A glutamate on a β-strand of the chemotaxis protein CheW, from Gammaproteobacteria, places a negative charge beside a patch of leucine, isoleucine and valine side chains. This surface is the target of a 67-residue helical minibinder.

Target sequence: MNSVEAYGIGSSRDSTNQYLTFILDDEEYGIDILQVQEIRGWSKTRPIPNSPSWLKGIIDLRGSIVPIIDLRERFHIAPLEYGPNTVVIVVRFHDEKNRDQRDLGIVVDAVSEVYSVAPKSVKSAPNVGSAIDEQLIEGIAMINDKMIVLLDMDRLREGILTPGSDIARTIKQEAKA

Starting binder: QFFYFLPPLAGYSEERRMAIARIQAKVMVAQGLIRLSDEEIDELFRSSPSFEEAARRVERAVEEARQ

Here is the predicted structure of the unmutated complex.
Amino acid sequence: MNSVEAYGIGSSRDSTNQYLTFILDDEEYGIDILQVQEIRGWSKTRPIPNSPSWLKGIIDLRGSIVPIIDLRERFHIAPLEYGPNTVVIVVRFHDEKNRDQRDLGIVVDAVSEVYSVAPKSVKSAPNVGSAIDEQLIEGIAMINDKMIVLLDMDRLREGILTPGSDIARTIKQEAKA
Amino acid sequence: QFFYFLPPLAGYSEERRMAIARIQAKVMVAQGLIRLSDEEIDELFRSSPSFEEAARRVERAVEEARQ
């Protein structure tokens, strides 16, 4: 059995077992905190013509073009008007084939907390009757008697922004305009 | 050096800015930019009388981690 060398906290940041949680229609969801680049308030996007309604457009974030999606609409939850509680979580992905970092903004109702979740306490998702595709669910964590749905953001991105897809091409076209 | 998200928070209440900033600081801890625990971040925000003071304390923690 080979074990990874133990270093300080910095050498363990490849896996922290921490999740940033947020609220969507009074349900709590979590994503791997290591994928979170930043949290920001809602700001007006540049719309993309002929795109699905859940694709709110793109923003220029420090020279990078970042598509912004409304997670309520993507999950077929009744939309809300944006306002003072509207939050965008910028999620960063690593494309190992191209060594590119690509960001995606998700609009959520509110950020909630950061929790440490022991891997052994993560349970397989039963069919909960939600609009969320089971393939997008990494698992379920129970924290303080609350059920938190852990999302697989890599699979979410694949379903939306597959390289070469019509949506990915449309986003590139509007970034050049 | 500052919270890059601060300008987009214009028009938000101080309570909401504090809540978002606290979670952002924990993201920065996970990124290795701050050498505080999540519990120390919670105390930093709890003991700060305003968003501006909390932001200054976080900025100081970031600078100290660079040393």

All structures here are computed, and every outcome is a judgement of a modelled interface, not a measurement. At the start, the binder's second helix lays I20, I23, V27 and A30 on the hydrophobic patch, while its R22 and K26 form salt bridges with the glutamate, CheW E113. Its first helix rests against target I39 and R40. Each design is compared with the reference, the best design so far. Mutations always refer to the binder.

The first design combines Y12->N, in the loop before helix 2, with R22->H, K26->D and Q31->S in that helix, and is predicted to be highly damaging. No reliable pose emerges. The mutations remove the ring that lay on target G41 and P84, both salt-bridging side chains, and the glutamine that reached the backbone of target V36 and Q37. Aspartate may also repel CheW E113, but the effects cannot be separated.

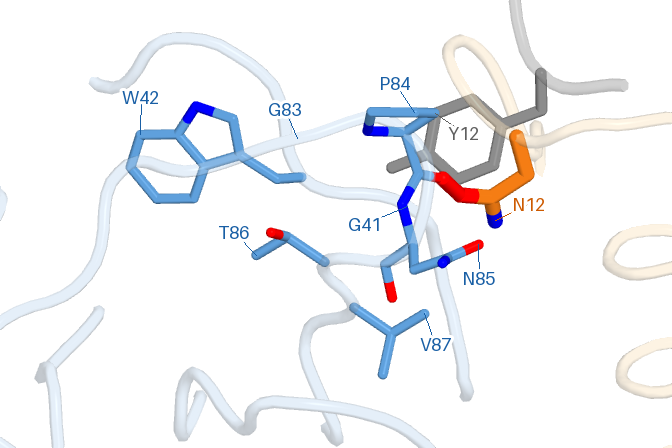
Y12->N near target G41, P84 and T86, with the old side chain gray, the new one orange and target residues blue. Here and below, any dashes link polar atoms that lie close in one sampled model; the description keeps to bonds found in a majority of the models.

With I23->L in helix 2 and D38->N in helix 3, predicted affinity is higher. Leucine keeps isoleucine's contacts with target L20, V111 and E113, exchanging I39 for S112. Asparagine loses the hydrogen bond to target Q18 and only grazes it, but removes a negative charge near an acidic surface. Either could be responsible, and both enter the reference.

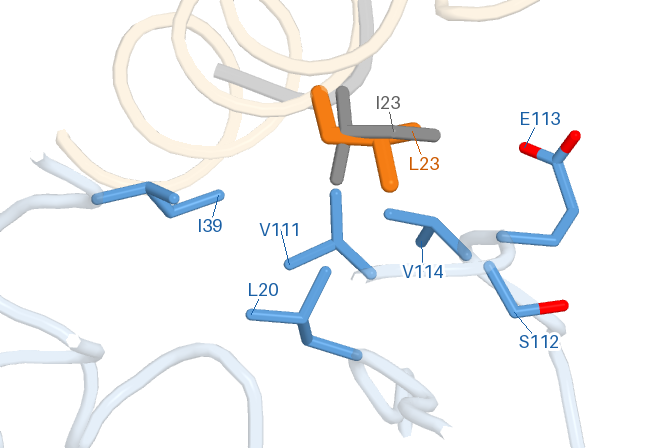
I23->L among target L20, I39, V111, S112 and E113.

Y12->M comes out ahead in the prediction and is carried forward. Methionine gives up tyrosine's packing on target G41 and P84 and its hydrogen bonds to the W42 and T86 backbone, settling against N85. Binder R16 gains a hydrogen bond to the backbone of target D109. A flexible side chain may let this loop seat more comfortably.

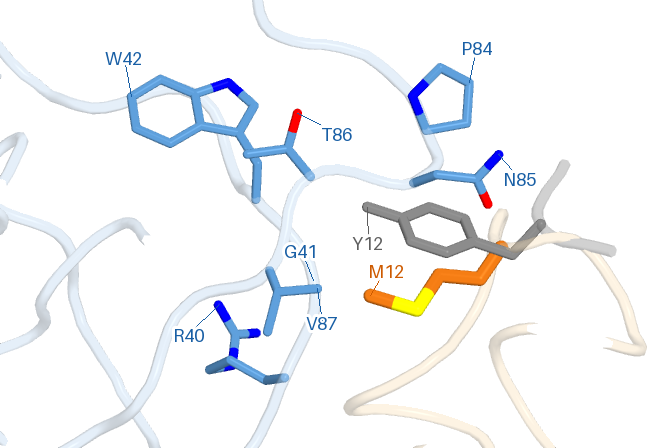
Y12->M beside target G41, P84 and N85.

A design carrying R22->H, L23->Y and K26->R in helix 2, plus R35->W in the following loop, is predicted to bind far more weakly. Its placement is uncertain, so new contacts cannot be assigned. Binder R35 had no consistent partner, which points suspicion at the others: tyrosine may crowd leucine's place by target L20 and V111, and mostly uncharged histidine is a poor partner for E113.

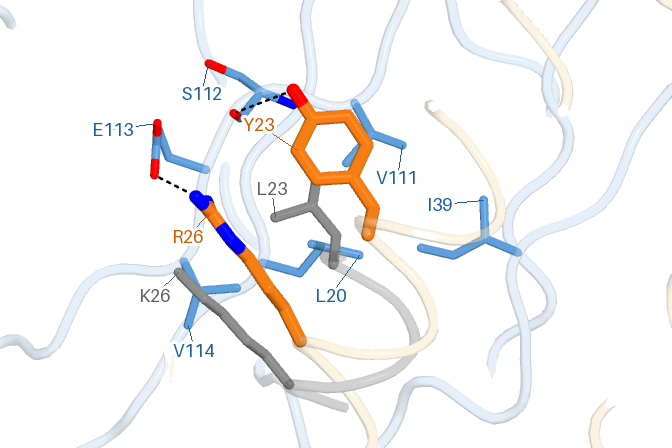
L23->Y and K26->R near target L20, V111 and E113.

Together, P8->A in helix 1 and R16->K, R22->M and A30->I in helix 2 are predicted to destabilize the complex severely. The binder moves, and none of the new residues holds a lasting contact. The old ones had engaged target R40 and G41, N85 and D109, E113, and I33, respectively. Binder K26 also loses its salt bridge, so the damage is too widespread to assign to one mutation.

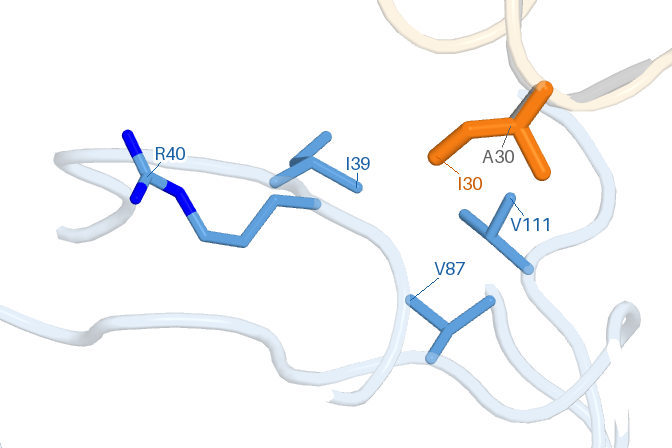
A30->I with target I39, R40, V87 and V111, the old binder laid onto the new pose.

Pairing A30->G in helix 2 with L36->V in the next loop falls far behind in the prediction. No dependable binding mode is found. Binder L36 had no regular target contact, whereas the alanine methyl rested on target I33. Glycine removes that methyl and tends to loosen helices, although the valine could also disturb the binder's fold.

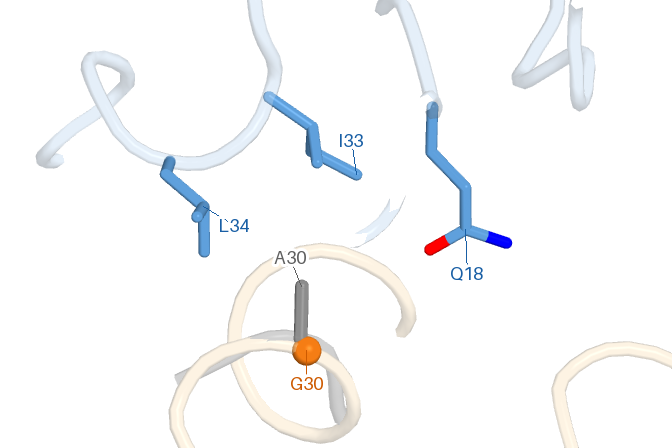
A30->G near target I33 and L34, the variant laid onto the earlier design's pose.

For L9->V in helix 1, predicted affinity is much lower. Leucine only brushed target I39 and R40; valine meets G41 in a shifted pose, and binder R16 loses its bond to the target D109 backbone. Such light original contacts hardly explain the loss. Perhaps β-branched valine, less suited to a helix, alters how this segment sits.

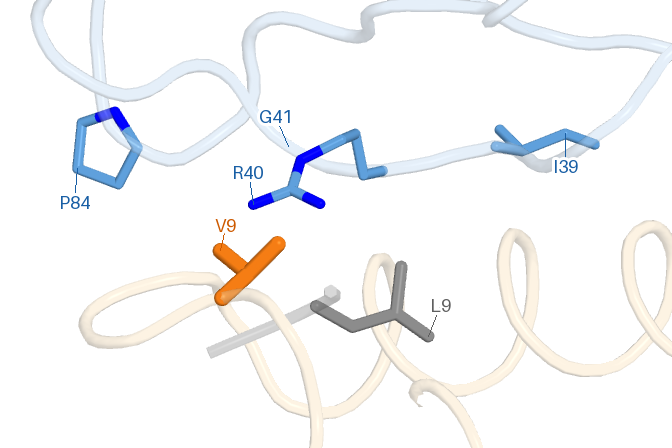
L9->V beside target I39, R40 and G41.

A30->L, on its own, is predicted to be strongly damaging. Leucine still touches target I33, but the binder is displaced and its Q31 loses the hydrogen bond to the target V36 backbone. This end of helix 2 seems to lie too close to CheW for a larger side chain, consistent with the earlier isoleucine design.

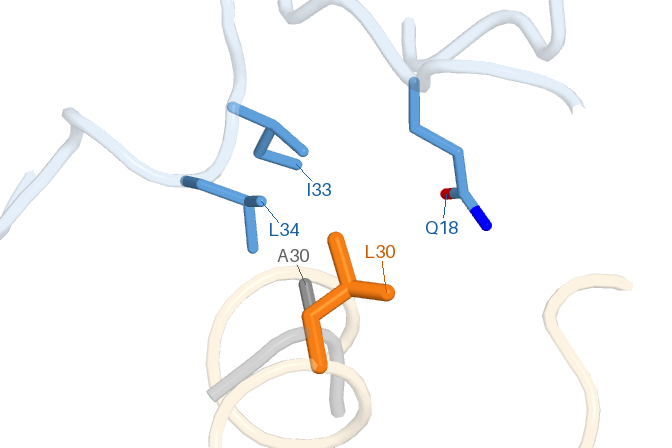
A30->L next to target Q18, I33 and L34.

The combination of P8->Y in helix 1, R22->K and V27->W in helix 2, and R35->M in the loop comes out far behind in the prediction. The model cannot place it with confidence. Lysine preserves the charge facing CheW E113, but large rings replace the compact proline on target R40 and the valine on I33 and V36. Crowding is a plausible, unisolated cause.

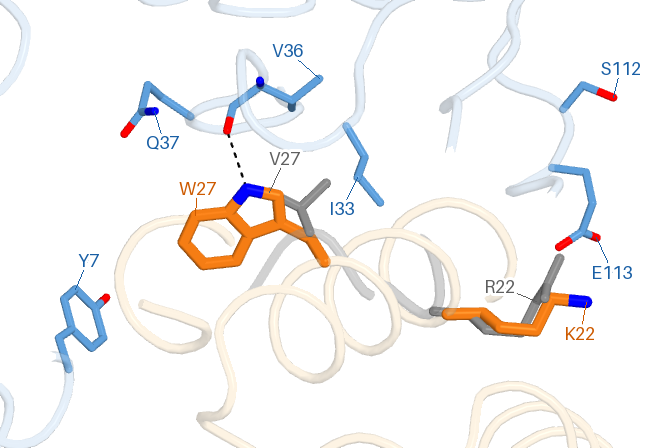
V27->W and R22->K with target I33, V36 and E113.

F2->P is predicted to be tolerated, ranking about level with the reference, which stays unchanged. Neither residue has a persistent target contact, and proline is generally easy to accommodate at the start of a helix.

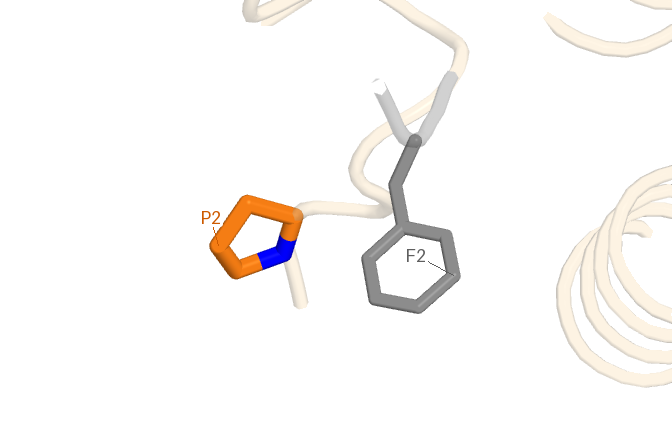
F2->P, with the old binder laid onto the new pose and no target residue close enough to draw.

Q24->M in helix 2 leaves predicted affinity essentially unchanged and is not adopted. Methionine retains the packing on target E38 but loses glutamine's hydrogen bond to the I39 backbone. That bond appears dispensable, perhaps because a less polar side chain is cheaper to bury.

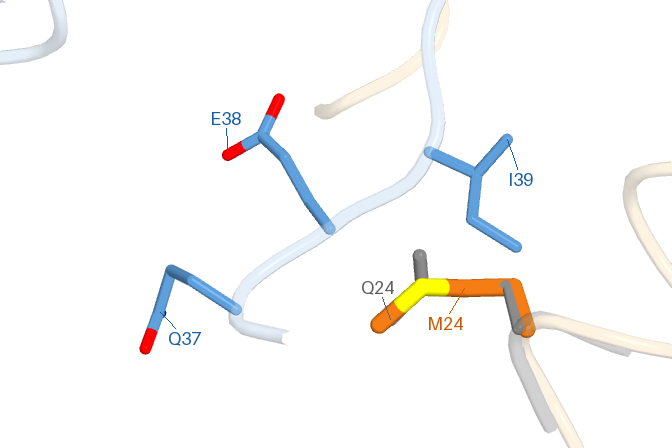
Q24->M beside target Q37, E38 and I39.

Combining Q1->S at the amino terminus, P7->E in helix 1, and A19->L and Q24->M in helix 2 is predicted to be advantageous. Positions 1 and 7 remain without steady partners, and methionine again lies on target E38, but leucine reaches target V111, which alanine did not. Binder F5 gains packing on E38 and binder N38 bonds to Q18, while the binder's R16 and L23 lose target D109 and S112, respectively. Since Q24->M alone was neutral, the added hydrophobic contact is a likely contributor, though it is not isolated. All four mutations join the reference.

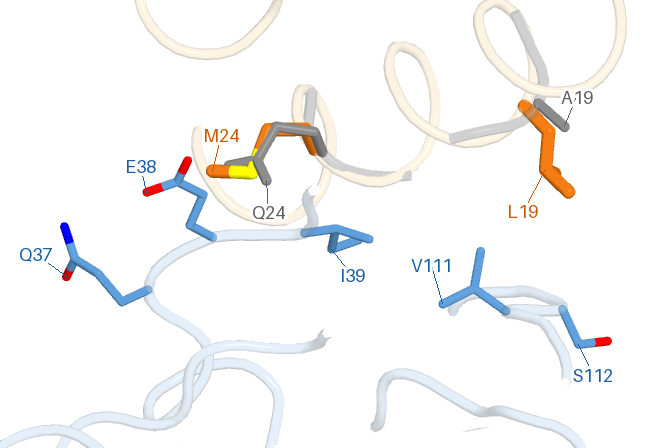
Q24->M and A19->L with target E38, I39 and V111.

R22->Q with K26->I, both in helix 2, is predicted to bind much more weakly. Isoleucine keeps lysine's packing on target V114, but neither replacement can form a salt bridge with E113. Binder S13, L19 and N38 also lose their respective contacts with target N85, V111 and Q18, suggesting that the charged pair helps position the whole binder.

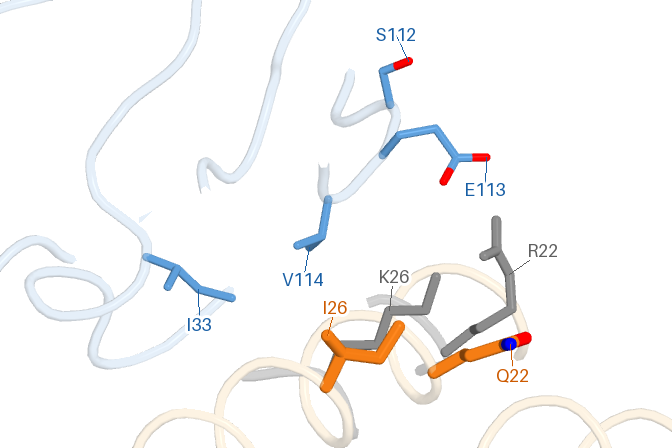
K26->I and R22->Q near target E113 and V114.

Introducing L9->Y in helix 1 with I20->M, L23->W and K26->R in helix 2 is predicted to destabilize the complex greatly. No trustworthy pose remains. The old residues lay on target R40, I39, the L20 and V111 patch, and E113 and V114, respectively. Tryptophan may overfill position 23, as tyrosine may have done, but both designs also carry K26->R and other mutations.

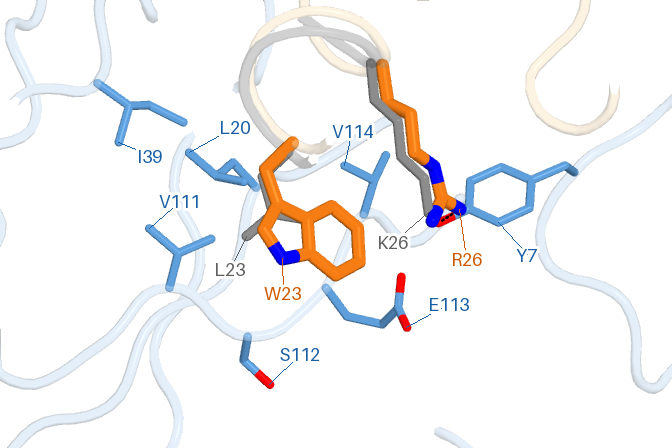
L23->W and K26->R with target L20, V111 and E113.

L19->M with R22->M, again in helix 2, gives lower predicted affinity. Methionine at 19 preserves the packing on target V111, whereas methionine at 22 loses the salt bridge to E113 and finds no substitute. The missing charge is the likelier cause, and the retained K26 may explain why the loss is milder than when both charges go.

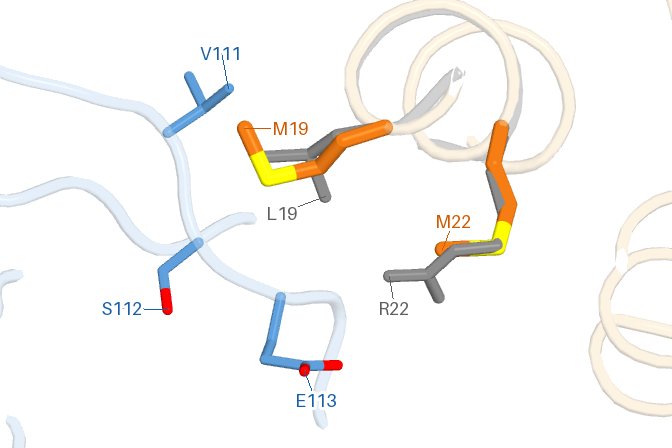
L19->M and R22->M beside target V111, S112 and E113.

The best design overall is therefore the reference carrying Q1->S, P7->E, Y12->M, A19->L, I23->L, Q24->M and D38->N. It has a confidently modelled interface and is predicted to bind far more tightly than the starting binder.

Final binder: SFFYFLEPLAGMSEERRMLIARLMAKVMVAQGLIRLSNEEIDELFRSSPSFEEAARRVERAVEEARQ

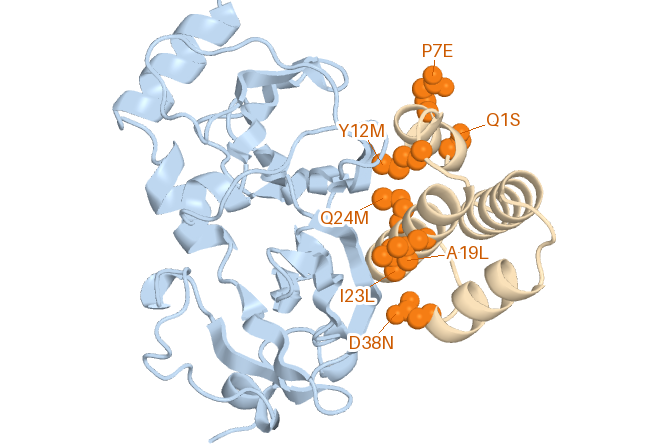
The final complex, with the target pale blue, the binder pale orange and side chains that differ from the start shown as orange spheres.

Against CheW, the predictions favor a helix of moderately sized aliphatic side chains: binder L19 on target V111, I20 on I39, L23 on L20 and V111, and V27 on I33 and V36, with a small alanine at 30 against I33. They favor positive charges at binder positions 22 and 26 facing target E113; every design replacing R22 falls behind, although none changes it alone. At the edges, the preferred binder has P8 and L9 on target R40, methionine at 12 and R16 at target N85, and Q31 bonding to the target V36 backbone, while position 24 accepts glutamine or methionine. The predictions argue against valine at 9 and leucine at 30 and, less directly, against glycine at 30, large aromatics at 23 or 27, and losing the charged pair.